The target was shikimate kinase from Chloroflexota, an enzyme that phosphorylates shikimate on the way to the aromatic amino acids. The site was a mostly helical surface with a short loop, mixing charged and hydrophobic side chains.

Target sequence: MWSGGLATNIVLAGFMGAGKTTVGRLVAHRLGWPFVDADDEIVARAGMSIPEIFARYGEAHFRQIEREVCAELARREHTVIATGGGALVDETNLKTMLASGLVVCLRVSAEAVAERLEGQEGRPLLKGDWRALLERRRPAYDAIPYQIDTTGKSPEAVADEIVTLWQTQNVSA

The binder was a nanobody (VHH) that started as: QVQLQESGGGLVQPGGSLRLSCAASGTTSDYGSFGWYRQAPGKERELVASIFRSGITLYAESVEGRFTISRDNVKNTLYLQMNSLKPEDTAMYYCRDNWRQSWGQGTQVTVSS

Modelled complex:
Amino acid sequence: MWSGGLATNIVLAGFMGAGKTTVGRLVAHRLGWPFVDADDEIVARAGMSIPEIFARYGEAHFRQIEREVCAELARREHTVIATGGGALVDETNLKTMLASGLVVCLRVSAEAVAERLEGQEGRPLLKGDWRALLERRRPAYDAIPYQIDTTGKSPEAVADEIVTLWQTQNVSA
Amino acid sequence: QVQLQESGGGLVQPGGSLRLSCAASGTTSDYGSFGWYRQAPGKERELVASIFRSGITLYAESVEGRFTISRDNVKNTLYLQMNSLKPEDTAMYYCRDNWRQSWGQGTQVTVSS
């Protein structure tokens, strides 16, 4: 008998500005599940910010920690997990999360990101050319089986789509 | 569940060394990272060092180069080697199983002349 279970988690992927935290909290509230942000877990366990990890230990160290945290989160059940923008670019992390639950990429256009970042208060710090970063990561995002375009939708509408998708996958399984 | 017991604290002169131990009972080998934390009187508890399942370690800037975290998976024991101790290192020291969010009861370290 297979001990491999049905998918039990909902995992949100996508570029910065796609609304993963806001939507993730709404989905978790709707299902009565906990919500976890993978980057927050990394910070808590490292005792320092992600930029500090990069500065003191380097990106390779950060990515190995990220892989361990992803593996731990994937072992939870009935949890909504928001991942950092680069986390599921790593094929190991993507495979781990696909085995643990429904992985959904929240799509956002470059134009929508630009409006959110360039025309609004509280700039999230442009530490480089984010447009180039988005384009480099797009193939990895496109490889995620389930995509939801967030353009022109409220966070509540996006959350409704995710809950519906999850219910459909669990019924037809 | 996991029970954690710290030992090895005590009084030491500045510049001295101590080795703290944290014995874990129960099954802890499947997951997770462990950490050493400390709390000085009137201050919040702070992370001193972390060790991950892969063996990766991270340290608070204030102790880097002086403290070494390690674990012995056969004995289920977490260690903190503390060298070049300073009065600022005086605190109650706690170990934590980050996966189960379990704390030990603490061991006092006092560094004074």

All structures and binding outcomes here were computed, and none was measured. Numbering runs sequentially along each chain, with no antibody scheme. Each mutant was built on and compared with the best design so far, called the parent sequence.

## Mutant 1: R53K

R53K was predicted to be neutral for binding. Arg53, in the binder's CDR2, hydrogen-bonded to target Glu68 through its backbone, and lysine did the same. A backbone bond needs no particular side chain, which probably explains the tolerance. The change was not kept.

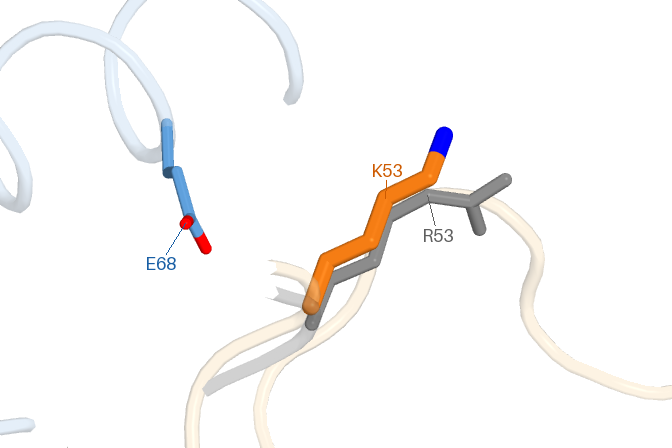
R53K beside target Glu68, with the old side chain in gray, the new one in orange and the target in blue. Throughout, dashed lines are the polar contacts of just the one model drawn; the text goes by what most predictions agree on, which may be fewer bonds.

## Mutant 2: S54H

With S54H in place, the modelled binder fell far short of the parent sequence. Ser54 in CDR2 had hydrogen-bonded to target Glu68 through both backbone and side chain, whereas the mutant could not be placed reliably on the target. An imidazole ring was probably too bulky to stand in for the small hydroxyl, and serine stayed.

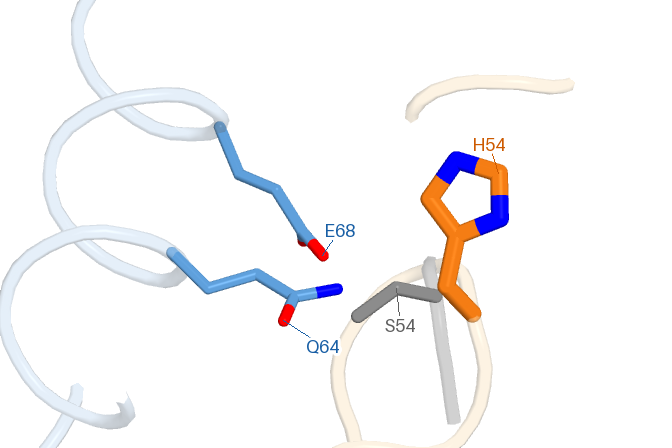
S54H laid onto the parent's pose, with target Gln64 and Glu68.

## Mutant 3: Y59L

When Y59L was made, the mutant matched the parent sequence in predicted binding. Tyr59 in CDR2 used its backbone to hydrogen-bond with target Arg56 and Tyr57, and leucine preserved that arrangement. The aromatic ring seemed dispensable, but with nothing gained, the change was left out.

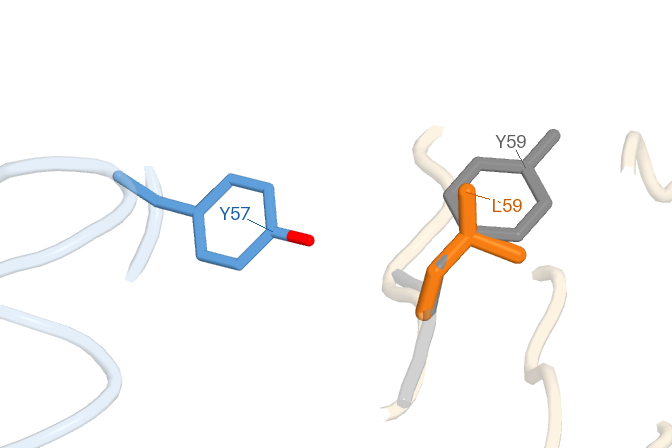
Y59L shown with target Tyr57.

## Mutant 4: Y31N+S54R+L58P

Y31N+S54R+L58P was expected to weaken binding severely and was discarded. In the parent sequence, Tyr31 in CDR1 grazed target Arg75, while in CDR2, Ser54 bonded to target Glu68 and Leu58 rested against target Ala46, Met48, Tyr57 and Ile65. No convincing complex emerged for the mutant. Arginine may have crowded the serine's spot, and proline may have bent the strand and given up hydrophobic packing, but their effects could not be separated.

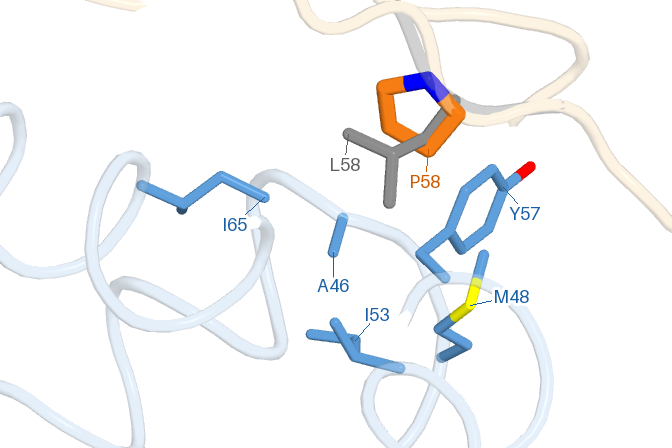
L58P, with the mutant laid onto the parent's pose, among target Ala46, Met48, Ile53, Tyr57 and Ile65.

## Mutant 5: G32H

Introducing G32H into CDR1 decreased the predicted affinity, so glycine stayed. Both residues only brushed target Glu72. The mutant even added contacts elsewhere, from binder Leu47 to target Gly47 and from binder Asn98 to target Arg45, so the contacts did not explain the loss.

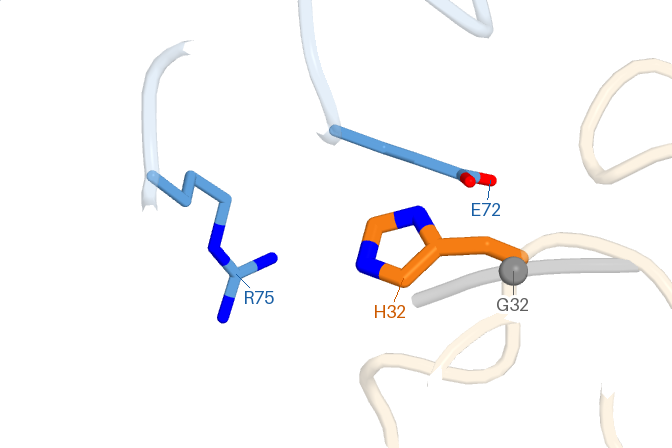
G32H shown with target Glu72 and Arg75.

## Mutant 6: S33A

After S33A, the binder showed a large gain in computed affinity over the parent sequence. Ser33 in CDR1 had hardly reached target Arg45 and Glu72, but alanine packed against that arginine. Binder Ser50 moved its hydrogen bond from the backbone of target Arg45 to that of Ala46, while binder Leu47 and Phe52 picked up target Gly47 and Ala46, respectively.

A methyl group plausibly suited the arginine's aliphatic stretch better than a hydroxyl did, letting the neighbors settle in. S33A was carried forward.

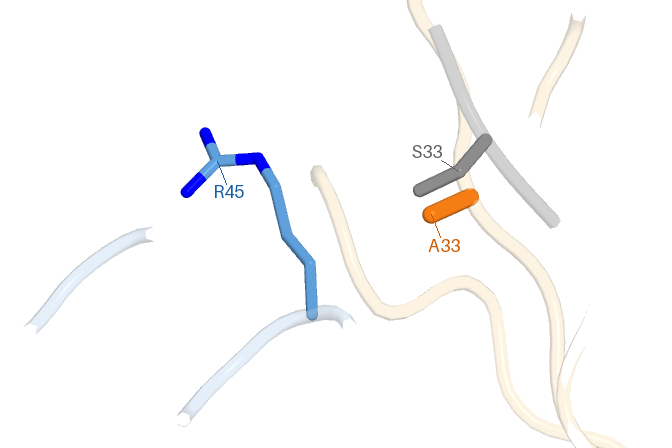
S33A next to target Arg45.

## Mutant 7: W99V

W99V was favorable for predicted binding and joined S33A in the parent sequence. Trp99 in CDR3 had lain against target Arg45 and Glu72, and valine kept only the arginine contact. Losing a contact does not itself explain a gain, though a compact hydrophobic group may have fitted beside the arginine more easily than a large indole.

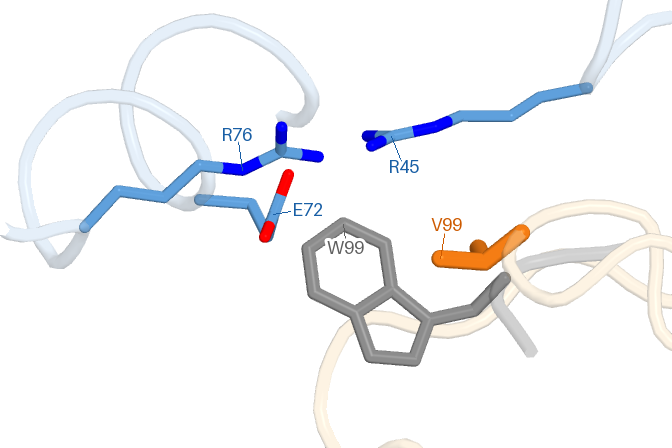
W99V with target Arg45, Glu72 and Arg76.

## Mutant 8: I56N

With I56N, the binder was predicted to underperform the parent sequence by a wide margin. Ile56 in CDR2 had nestled against target His61, Gln64 and Ile65, and the mutant had no dependable binding pose. Asparagine is similar in size but polar, so the likely cost was burying an amide where a hydrocarbon had packed. Isoleucine was retained.

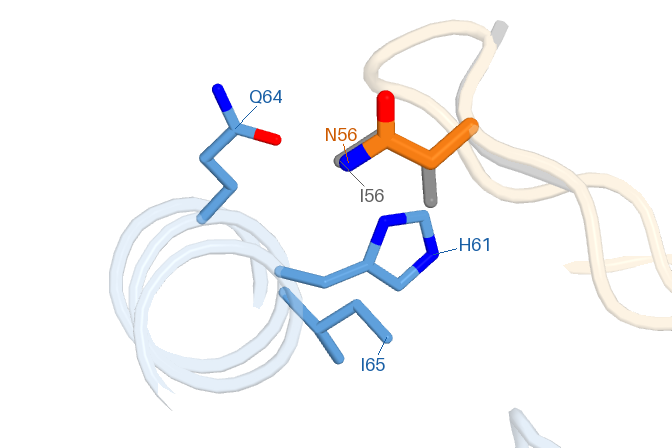
I56N laid onto the parent's pose, with target His61, Gln64 and Ile65.

## Mutant 9: G32L

Making G32L left the mutant about level with the parent sequence in modelled binding. Binder Gly32 had no consistent target contact at this stage, while leucine reached target Glu72. That extra packing brought no evident benefit and was not kept. It did suggest that bulk alone had not been histidine's problem, although the parent sequence had changed in between.

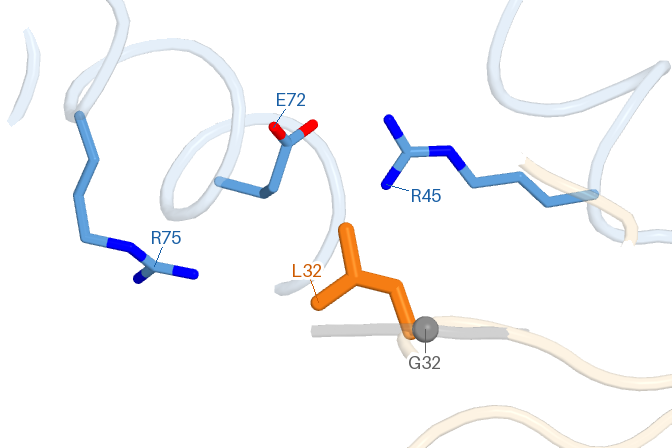
G32L with target Arg45, Glu72 and Arg75.

## Mutant 10: S50R

S50R was expected to weaken binding greatly and was dropped. Ser50 in CDR2 had hydrogen-bonded to the backbone of target Ala46, and with arginine there the binder found no credible placement. A serine that reaches the target's main chain sits very close to it, probably leaving no room for a long, charged side chain.

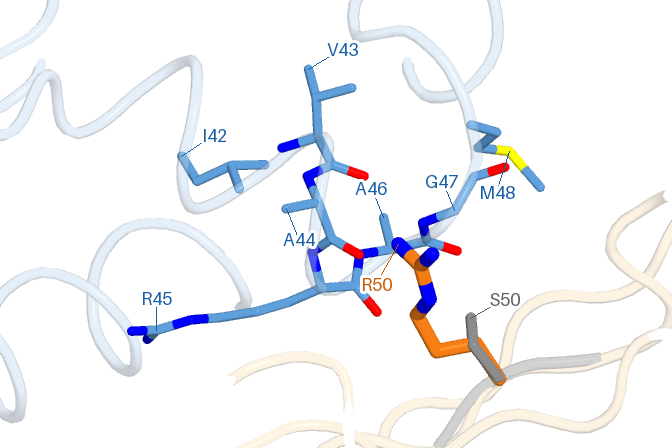
S50R laid onto the parent's pose, with the target stretch from Ile42 through Met48.

## Mutant 11: R53K

Introducing R53K again, now alongside S33A+W99V, left the predicted affinity essentially unchanged. The backbone hydrogen bond to target Glu68 survived as before, so the two positive side chains looked interchangeable in both backgrounds. The parent sequence stayed as it was.

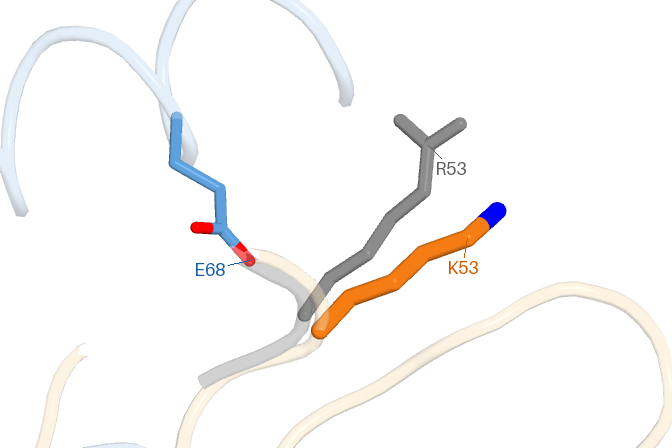
R53K in the updated binder, beside target Glu68.

## Mutant 12: Y31E+N98A+V99Y

After Y31E+N98A+V99Y, the binder showed a large loss in computed affinity, and the set was rejected. Binder Tyr31 had packed against target Glu72 and Arg75 and hydrogen-bonded to the latter, whereas glutamate merely grazed that arginine. In CDR3, Asn98 had lain against target Arg45 and bonded to its backbone, but alanine scarcely reached it. Binder Tyr99 contacted target Glu72 in place of Arg45.

Elsewhere, the hydrogen bond from binder Ser50 slipped back to target Arg45, and packing on target Ala46 and Met48 thinned. A looser hold around target Arg45, or repulsion between the new glutamate and target Glu72, could have contributed, but no single change could be blamed.

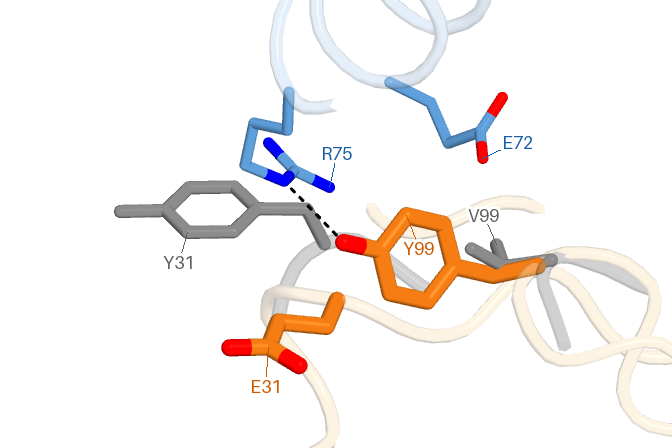
V99Y and Y31E with target Glu72 and Arg75, the parent binder laid onto the mutant's pose.

## Mutant 13: Y31L

Y31L was computed to be neutral for binding and was not adopted. Leucine gave up the tyrosine's contacts with target Glu72 and Arg75 and made no steady ones of its own. The backbone bond from binder Thr57 to target His61 also disappeared. These contacts apparently contributed little, so simply losing the tyrosine was unlikely to explain the previous result.

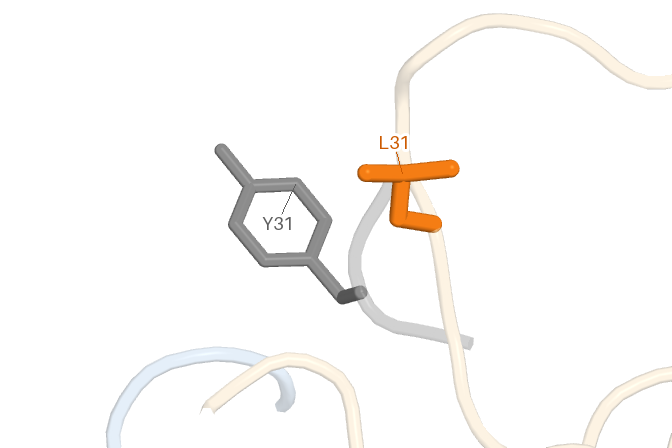
Y31L, with the parent binder laid onto the mutant's pose and no target residue near enough to draw.

## Mutant 14: F52L

With F52L in CDR2, the binder appeared to match the parent sequence in predicted affinity. Phe52 had packed against target Arg45, Ala46, Ile65 and Glu68, and leucine held all but the alanine. Contacts from binder Thr57 to target His61 and binder Leu58 to target Ile53 also lapsed. A smaller hydrophobic side chain seemed sufficient, though the parent sequence was not replaced.

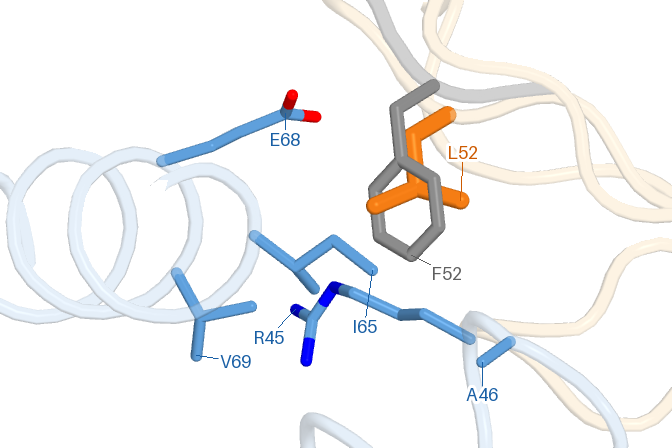
F52L among target Arg45, Ala46, Ile65, Glu68 and Val69.

## Mutant 15: F52L+R53D+Q101K

When F52L+R53D+Q101K went in, the mutant outperformed the parent sequence in predicted binding, and all three changes were carried forward. Gln101 in CDR3 had lacked a steady partner, but lysine formed a salt bridge with target Glu41. Binder Asp53 kept the backbone bond to target Glu68. Binder Leu52 packed against target Ile65 and Glu68, giving up Arg45 and Ala46, while binder Tyr31 gained contacts with target Arg45 and Glu68.

Since F52L alone had been neutral, the charge changes or the combination probably mattered. The salt bridge was one candidate. Another was removing binder Arg53, which had sat near the like-charged target Arg75 in the F52L mutant. Neither was tested separately.

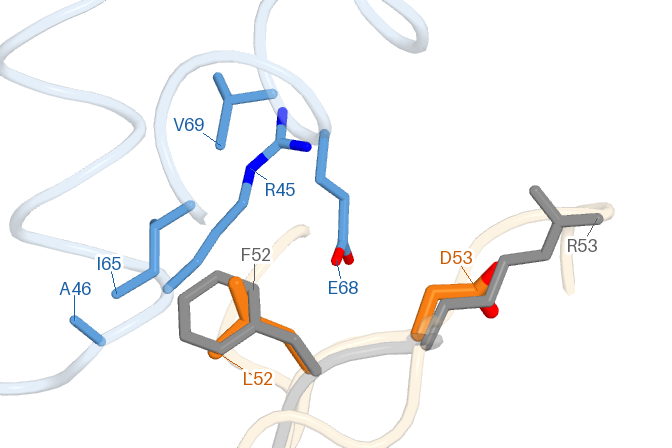
F52L and R53D with target Arg45, Ala46, Ile65, Glu68 and Val69.

## Mutant 16: S50I

S50I was expected to weaken binding sharply and was not kept. Isoleucine still packed against target Ala46 but could not make serine's hydrogen bond to its backbone. Binder Ser54 also lost its backbone bond to target Glu68, and binder Leu47 and Asn98 lost contact with target Met48 and Ala44, respectively. Together with S50R, this suggested that the position needed a small hydrogen-bonding side chain.

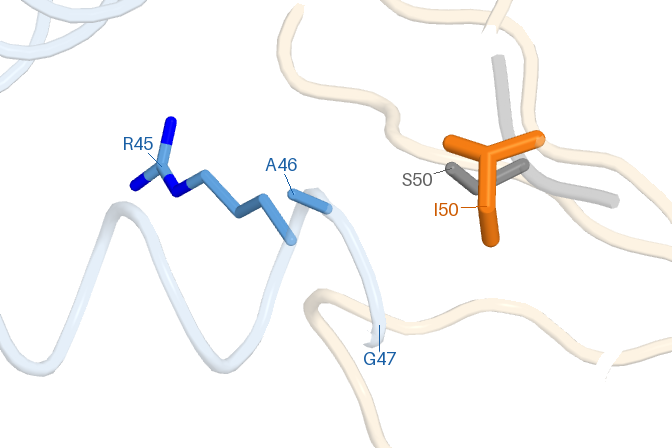
S50I beside target Arg45, Ala46 and Gly47.

## Mutant 17: T57R+Y59D+V99P

Introducing T57R+Y59D+V99P lowered the modelled affinity, so the parent sequence stood. In CDR2, Thr57 had brushed target Tyr57 and His61, and arginine brushed only the histidine. Binder Asp59 kept its backbone bonds and added a salt bridge to target Arg56 and a hydrogen bond to target Tyr57. However, the binder's framework Glu64 lost its own bridge to that arginine, and binder Pro99 lost most of valine's contact with target Arg45. One salt bridge may simply have replaced another while CDR3 packing suffered, although the changes were not isolated.

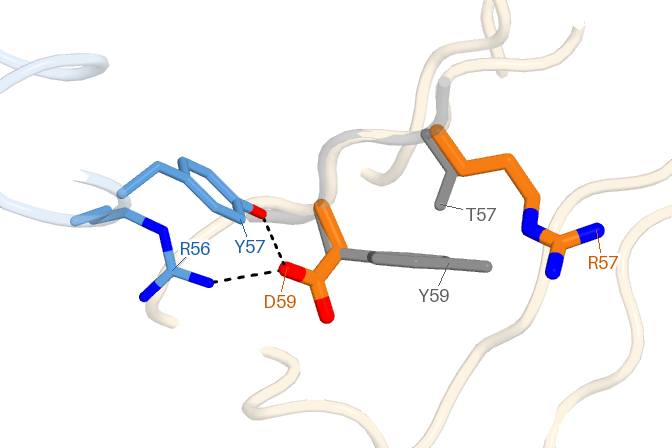
Y59D and T57R with target Arg56 and Tyr57.

## The best design and what the target wants

The best design was mutant 15, carrying S33A+F52L+R53D+W99V+Q101K, and it was predicted to bind far better than the starting nanobody.

Final sequence: QVQLQESGGGLVQPGGSLRLSCAASGTTSDYGAFGWYRQAPGKERELVASILDSGITLYAESVEGRFTISRDNVKNTLYLQMNSLKPEDTAMYYCRDNVRKSWGQGTQVTVSS

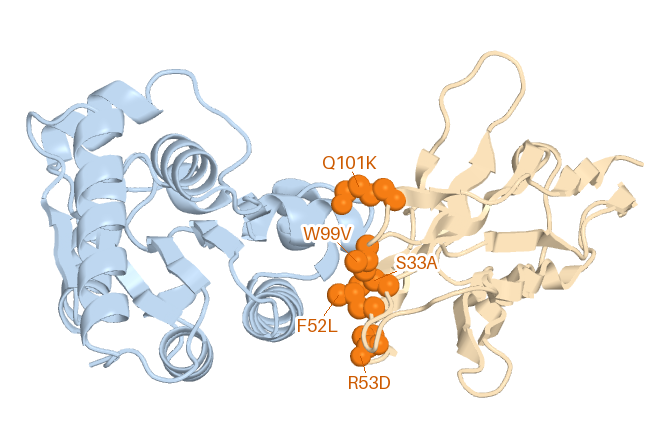
The whole final complex, with the target in pale blue, the binder in pale orange and side chains that differ from the start as orange spheres.

The predictions favored a CDR2 with hydrophobic side chains at binder positions 52, 56 and 58, gathered around target Ile65, with either phenylalanine or leucine serving at 52. They also favored two small hydrogen-bonding anchors, binder Ser50 against the backbone of target Ala46 and binder Ser54 against target Glu68. Around target Arg45, they preferred the binder's compact Ala33 and Val99, with binder Asn98 bonding to the target backbone. Salt bridges from binder Glu64 to target Arg56 and binder Lys101 to target Glu41 completed the best interface, though their separate worth was untested.

Binder positions 53 and 59 bonded through their backbones and tolerated some substitution, and position 31 accepted leucine. The predictions argued against larger residues at binder positions 50 and 54, a polar one at 56 and histidine at 32. Proline at binder position 58 or 99 also looked risky, but appeared only alongside other changes.